# Fitting a nanobody to a bacterial (2Fe-2S)-binding protein

The nanobody covers a patch of a bacterial (2Fe-2S)-binding protein made of several strands, their neighbouring loops and a little helix.

Target sequence: MSWEAICLVSALPVNELQEFMTSDGALVIVMHNALDEIKVYQGLCPHQRRSLADGYLGNNLLTCAAHMWQFDLQNGKGVNGTDCNLASYPTKIDGDQLMIDASAVEANSLW

Starting nanobody: QVQLQESGGGLVQAGGSLRLSCAASGGTSGFPLMGWFRQAPGKEREFVAASRSGDGGTYYADSVRGRFTISRDNAKNTVYLEMNSLKPEDTAVYYCAAIQVLARTGSVKIALLFWGQGTQVTVSS

A model of the two together, with the target as the first chain:
């Protein structure tokens, strides 16, 4: 396993989605929800190579801007006919640093 | 307060054509993404087609590509689905979906997703 710092927790707005890149060049999205939970998921839509950060977010529902694939950001699951889930990243907080372990995570894709 | 009203469904023979429409009302900021989903009996809702305003991008499920055409009239906040070469497998309730943007902060747009009540399309063999 290989922990790397992604951002400062204090810099994460609540109920907003932020995009970051791992040291290996993978895109990830970070969601700091209203329950003070931090979720980190793959940043590319599993259907096509489209950044999920270009999408639309409301009520923990992320809608991809291309095929309107919908993901519940509470758990990463596809909903409303979305056939794939988002891969999630292990996280931990070290001081104010949000750390992820991307070494064992493979982004889901149908492409 | 956003409302989506579908119309244009009905019964048609295989090989036939139908045109669905969906008018959005009650929004003030426009609808950057509108589209169609469908749900056949006993199946989960599935994506059919979407139209993005701005750049005019269109997107289709593989099962309908080449047979269905999505278009929109931005002045009326209306999206259309022209369905040609219909097959019995296209039988479903067709739902309109629309995104209303509430705020444009950062890269991700804060938005709500709305659904219509659905319109039945039945394709007989």
């Amino acid at each position: 396993m290989s922990w790397e710092a992604i951002c400062l927790v204090s810099a994460l707005p609540v109920n907003e989605l932020q995009e970051f890149m791992t040291s290996d060049g993978a895109l990830v999205i970070v969601m700091h929800n209203a329950l003070d939970e931090i979720k980190v998921y793959q940043g590319l839509c599993p259907h096509q190579r489209r950044s999920l950060a270009d999408g639309y977010l409301g009520n923990n529902l992320l809608t991809c801007a291309a095929h309107m694939w919908q993901f519940d950001l509470q758990n990463g699951k596809g909903v409303n006919g979305t056939d794939c889930n988002l891969a999630s990243y292990p996280t931990k907080i070290d001081g104010d640093q949000l750390m992820i372990d991307a070494s064992a995570v493979e982004a889901n894709s149908l492409w | 307060q956003v409302q989506l009203q579908e119309s244009g469904g009905g019964l048609v023979q295989a090989g036939g054509s139908l045109r669905l429409s969906c008018a959005a009302s009650g929004g003030t900021s426009g609808f950057p993404l509108m589209g169609w989903f469908r749900q056949a009996p006993g199946k989960e809702r599935e994506f059919v087609a979407a139209s993005r305003s701005g750049d005019g991008g269109t997107y289709y499920a593989d099962s309908v590509r080449g047979r269905f055409t999505i278009s929109r009239d931005n002045a009326k906040n209306t999206v259309y689905l022209e369905m040609n070469s219909l097959k019995p497998e296209d039988t479903a309730v067709y739902y309109c979906a629309a995104i209303q943007v509430l705020a444009r902060t950062g890269s991700v747009k804060i938005a709500l997703l709305f659904w219509g009540q659905g319109t039945q399309v039945t394709v007989s063999s």

All structures and outcomes here come from computation, not from an assay. Numbering runs sequentially along each chain rather than following an antibody scheme. Every replacement is made in the reference, the best nanobody so far.

## 1. R52Y

Q: Binder R52, in CDR2, lies near target R50, another positive charge. Should R52Y be considered a gain-of-binding variant?

A: No, it is predicted to lose binding. The complex cannot be modelled reliably, so contacts do not explain why removing an apparent repulsion fails.

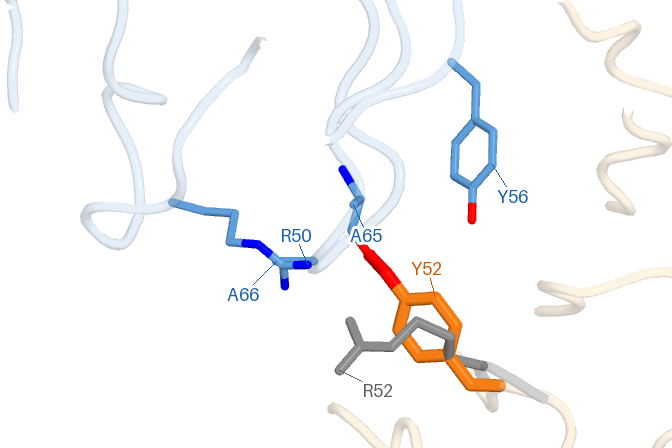
R52Y, with the old side chain gray, the new one orange, and target R50, Y56, A65 and A66 blue. The close-ups each come from a single predicted structure, whose polar contacts are dashed; some don't hold up in repeat predictions, and the text doesn't count them.

## 2. I110V

Q: Binder I110, in CDR3, grazes target N15 and L57. Does I110V favour or disfavour binding?

A: It is predicted to do neither, and I110 stays. Valine still brushes target L57, suggesting that the missing methyl group contributes little.

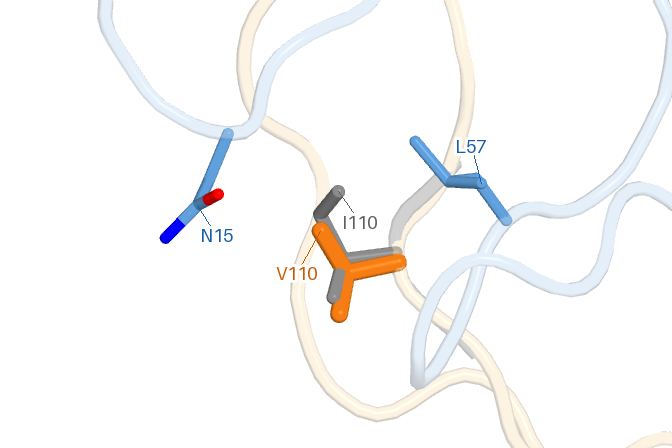
I110V with target N15 and L57.

## 3. P32G/G106R

Q: Binder P32, in CDR1, rests on target Y56, while G106 in CDR3 has no lasting contact. Would P32G/G106R be preferred over the reference?

A: Yes, it is predicted to bind better and becomes the reference. G32 only skims target Y56, and R106 finds no steady partner. Elsewhere, binder S107 hydrogen-bonds to the backbone of target L17, binder V108 gains a backbone hydrogen bond with target A53, and binder I110 settles against target L57. CDR3 may be better seated, though neither replacement can be credited alone.

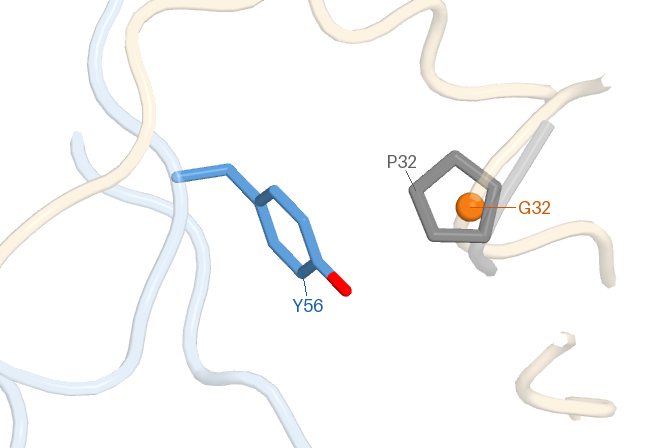
P32G with target Y56.

## 4. R52M/T105Y

Q: Binder R52 neighbours target R50, and T105 in CDR3 touches target E16. Is R52M/T105Y a gain-of-binding variant?

A: No, predicted binding falls sharply. No dependable arrangement emerges to show whether the lost charge or the added ring is responsible.

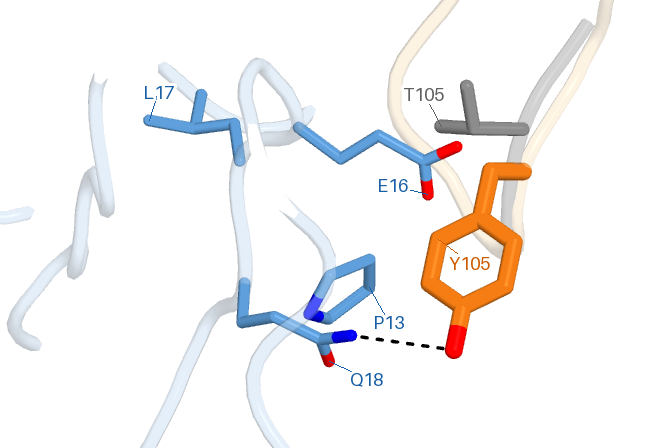
T105Y with target P13, E16, L17 and Q18.

## 5. G32T/I99L

Q: Binder G32 skims target Y56, while I99 in CDR3 lies against target Y56, T63 and M68. How does G32T/I99L affect binding?

A: It strongly disfavours predicted binding, and the nanobody's placement becomes uncertain. Adding one branched side chain and reshaping another might disturb the fit around target Y56.

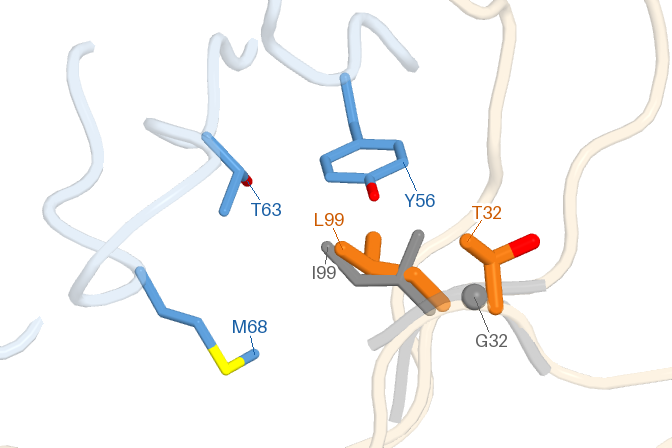
G32T/I99L with target Y56, T63 and M68.

## 6. L33Y/Y59W

Q: Binder L33, in CDR1, contacts target Y56, A65 and M68, and Y59 in CDR2 covers target A66 and H67. Would L33Y/Y59W be preferred?

A: No, the reference is predicted to bind far better. The variant has no trustworthy binding geometry, perhaps because larger aromatic groups crowd this patch.

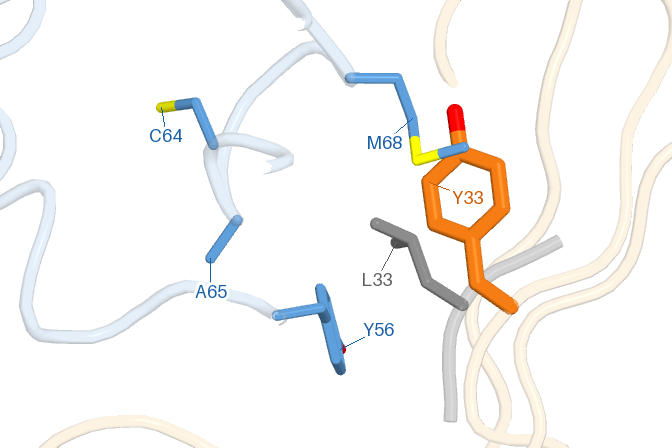
L33Y with target Y56, C64, A65 and M68.

## 7. K109P/A111G

Q: In CDR3, binder K109 and A111 both touch target Y56 and form backbone hydrogen bonds with target L57. The lysine also bonds backbone to backbone with target G55 and forms a salt bridge with target D54. Does K109P/A111G gain binding?

A: Yes, it is predicted to gain binding and becomes the reference. P109 keeps only the contacts with target Y56 and L57, while G111 bonds to the backbone of target L57 and G58. Binder V108 moves its backbone bond from target A53 to L17 and leaves target L57, and binder S107 loses its hydrogen bond. Proline may stiffen the loop while glycine lets it approach the target strand, but their effects are not separated.

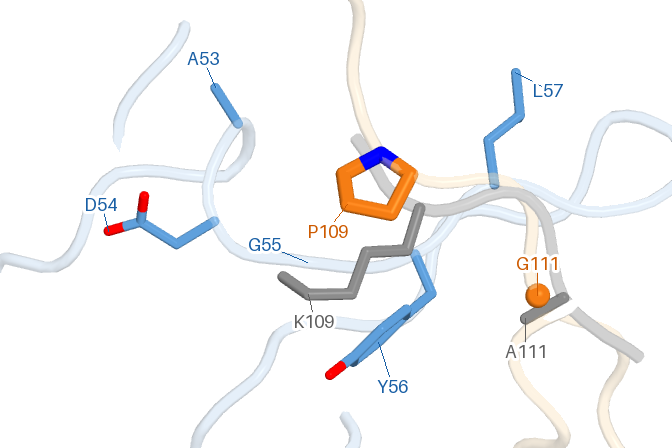
K109P/A111G with target D54, G55, Y56 and L57.

## 8. Y59I/P109L

Q: Binder Y59 covers target A66 and H67 and now hydrogen-bonds to target R50. Binder P109 engages target Y56 and L57. Does Y59I/P109L favour or disfavour binding?

A: It disfavours predicted binding. I59 keeps the packing but cannot supply the hydrogen bond. L109 adds a backbone bond with target G55, yet binder V108 and G111 lose theirs with target L17 and G58, respectively. Either site could account for the decline.

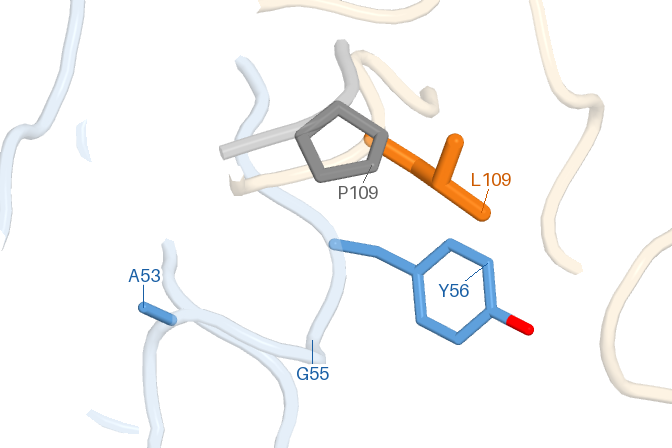
P109L with target A53, G55 and Y56.

## 9. M34F/L113V

Q: Binder M34, in CDR1, makes no consistent contact, while L113 in CDR3 meets target L61 and Q70. Would M34F/L113V engage the target better?

A: No, the reference is expected to bind better. F34 grazes target M68, and V113 keeps target L61 but loses Q70. Valine may be too short, or phenylalanine may disturb the nanobody's own packing.

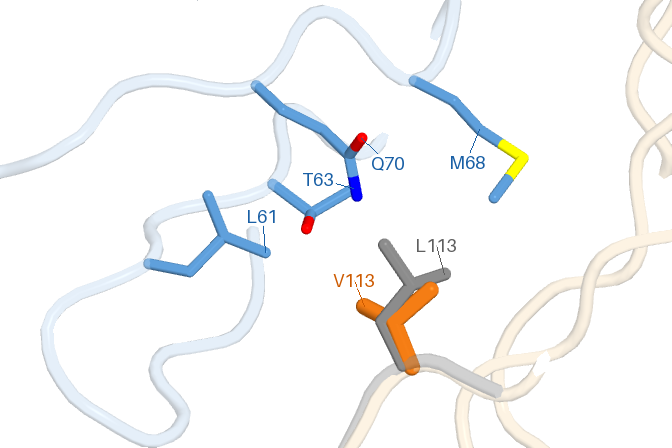
L113V with target L61, T63, M68 and Q70.

## 10. G32F/R52V

Q: Binder G32 lightly contacts target Y56, and binder R52 sits near target R50. Should G32F/R52V count as a gain of binding?

A: No, it loses modelled binding. F32 leans on target Y56, and V52 just reaches target A65. An added contact and a removed repulsion both look helpful, so the contacts leave this loss unexplained.

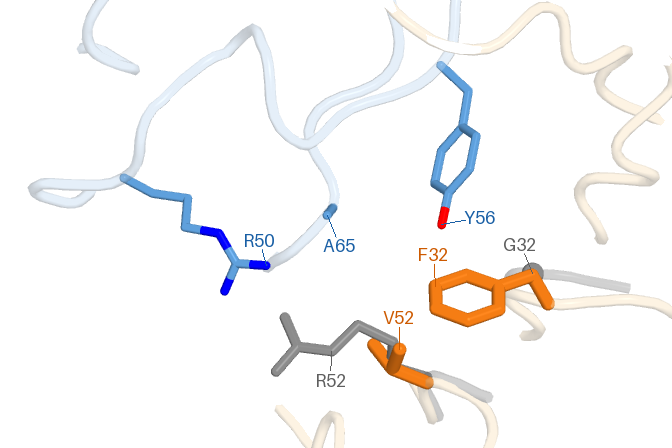
G32F/R52V with target R50, Y56 and A65.

## 11. I99V

Q: Binder I99 now rests against target Y56 and T63. Does I99V help or hinder binding?

A: Neither, by prediction, so I99 stays. Valine keeps both partners, and binder R52 gains contact with target A65. A smaller side chain with the same branching apparently suffices.

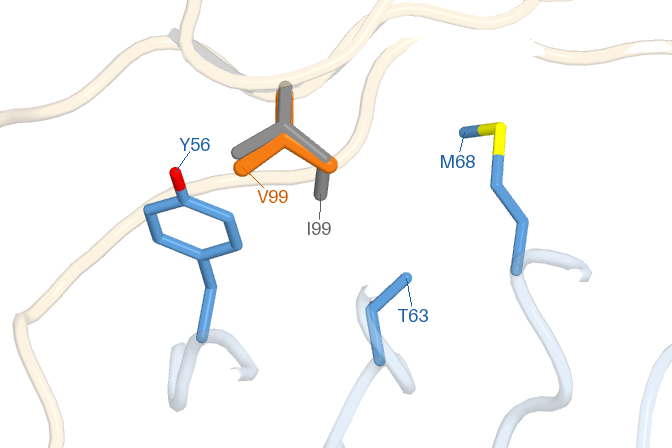
I99V with target Y56, T63 and M68.

## 12. A50D/L112Y

Q: Binder A50, in CDR2, touches target M68, and L112 in CDR3 lies over target G58. Would A50D/L112Y be preferred?

A: No, the reference is predicted to bind much better. D50 remains against target M68, while Y112 spans target G58 and N59. Burying a charge beside methionine is a plausible cost, although tyrosine may share the blame.

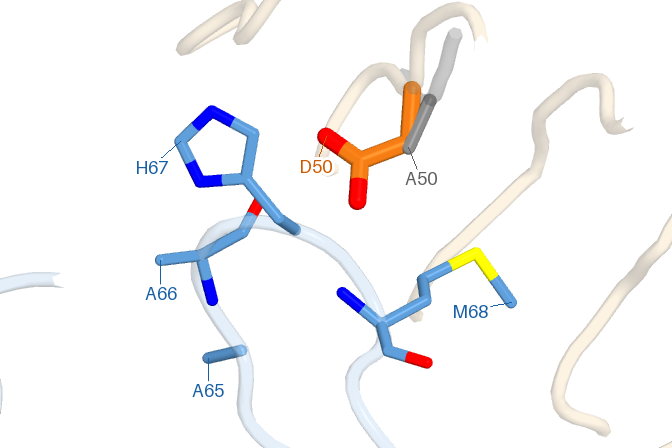
A50D with target A65, A66, H67 and M68.

## 13. Y59I/L113I

Q: Binder Y59 engages target R50, A66 and H67, and binder L113 meets target L61 and Q70. Is Y59I/L113I a gain-of-binding variant?

A: No, it is predicted to lose binding. The hydrogen bond to target R50 disappears again, and I113 only brushes target L61, M68 and Q70. The missing bond and looser packing may both matter.

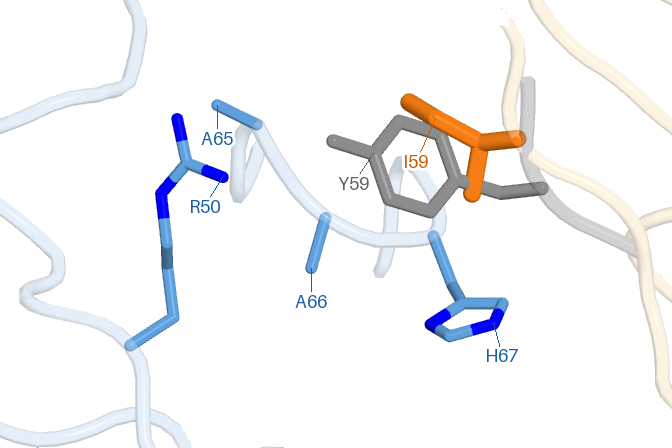
Y59I with target R50, A65, A66 and H67.

## 14. P109V/G111Y

Q: Binder P109 and G111 hold the target strand from Y56 to G58, largely through backbone hydrogen bonds. Does P109V/G111Y favour or disfavour binding?

A: It heavily disfavours computed binding, leaving no reliable model of the complex. Tyrosine may not fit where glycine approaches the strand, and losing proline may loosen the loop.

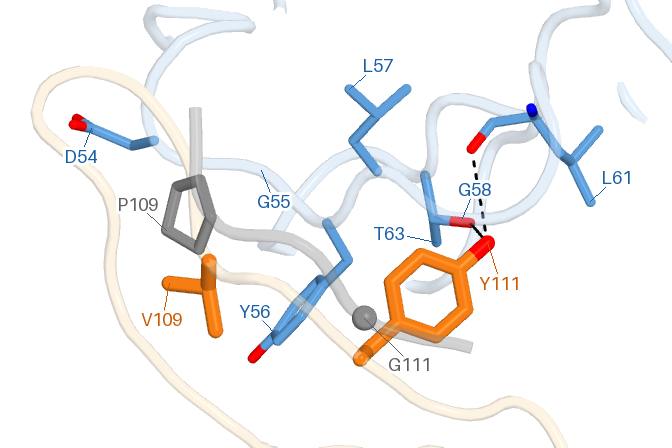
P109V/G111Y with target Y56, L57, G58 and their neighbours.

## 15. V108F/P109T

Q: Binder V108, in CDR3, contacts target L17, A53 and Y56, with a backbone hydrogen bond to the first. Binder P109 engages target Y56 and L57. Would V108F/P109T be preferred?

A: No, the reference is expected to bind better. T109 keeps proline's contacts, and F108 spreads across target L17, L52, A53, G55, L57 and L62 but loses its backbone bond. The ring may push the loop out of position.

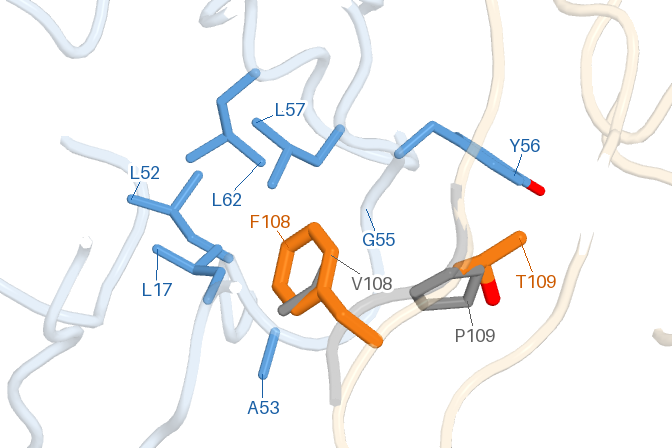
V108F/P109T with target L17, L52, A53, Y56, L57 and L62.

## 16. Y59F/V108F

Q: Alongside their packing, binder Y59 and V108 hydrogen-bond to target R50 and L17, respectively. Does Y59F/V108F gain binding?

A: No, it suffers a large predicted loss. F59 retains only target A66, while F108 contacts target L17, Q18, L52, A53 and L62. Both hydrogen bonds vanish, and wider hydrophobic contact apparently cannot compensate.

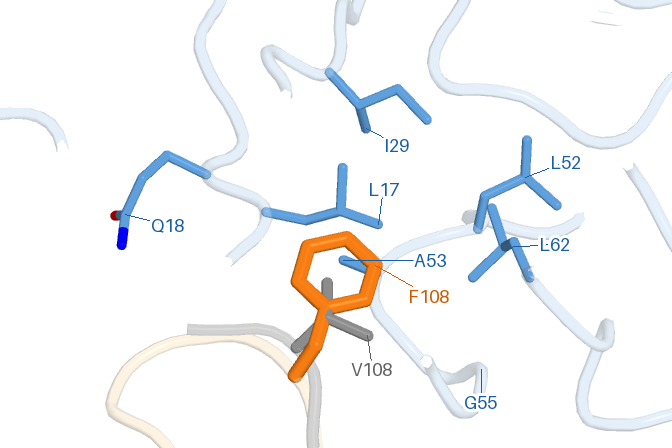
V108F with target L17, Q18, L52, A53 and L62.

## 17. S107G

Q: Binder S107, in CDR3, sits against target Q18. Does S107G favour or disfavour binding?

A: It favours predicted binding and is carried into the reference. G107 only grazes target L17 and Q18, so the benefit may come from backbone freedom or reduced crowding.

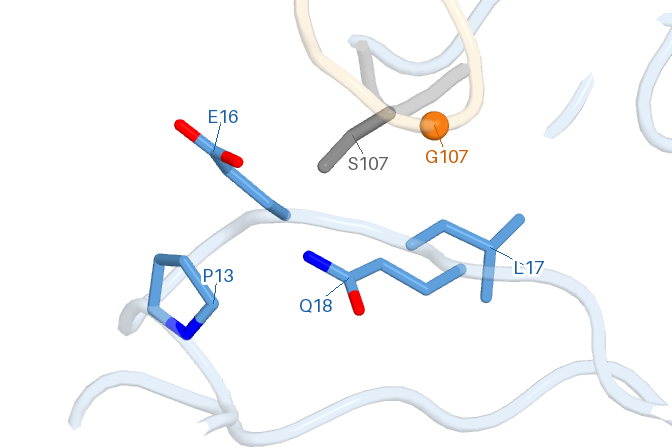
S107G with target P13, E16, L17 and Q18.

## 18. G107F

Q: Binder G107 makes only light contact with target L17 and Q18. Would G107F be preferred?

A: No, the reference is predicted to bind better. F107 lies against target P13, E16 and Q18, but binder T105 loses target E16. Since glycine also outperforms serine, this position seems to suit minimal bulk.

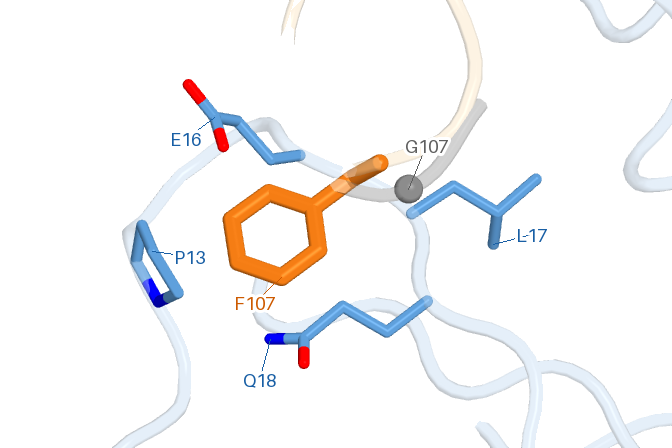
G107F with target P13, E16, L17 and Q18.

## The resulting design

The best design carries P32G/G106R/S107G/K109P/A111G. It is predicted to bind far better than the starting nanobody, with moderate confidence in the modelled interface.

Final sequence: QVQLQESGGGLVQAGGSLRLSCAASGGTSGFGLMGWFRQAPGKEREFVAASRSGDGGTYYADSVRGRFTISRDNAKNTVYLEMNSLKPEDTAVYYCAAIQVLARTRGVPIGLLFWGQGTQVTVSS

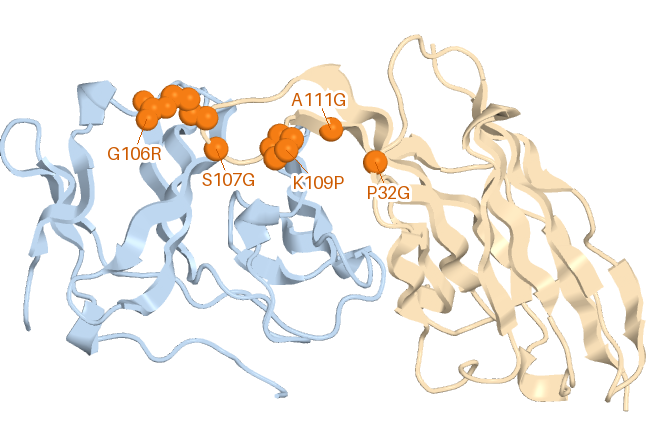
The final complex, with the target pale blue, the binder pale orange and side chains that differ from the start as orange spheres.

## What this target wants

The predictions favour a CDR3 that hydrogen-bonds backbone to backbone with target L17, L57 and G58, using binder V108, P109 and G111. Compact residues suit this stretch, including glycine at binder position 107. Every variant with an aromatic ring at binder position 107, 108 or 111 fares worse, even when contacts spread, though only 107 is tested alone.

Around target Y56 and M68, the modelled interface rests on hydrophobic binder residues: L33, A50, I99 (or valine) and V101, with framework F37 and F47. Paired replacements suggest keeping binder Y59 for its hydrogen bond to target R50 and binder L113 for its reach to target Q70. They also hint at avoiding bulk at binder positions 32 and 33 and charge at 50.

The predictions also favour keeping binder R52. Despite the like charge of target R50 nearby, every variant that replaces it fares worse.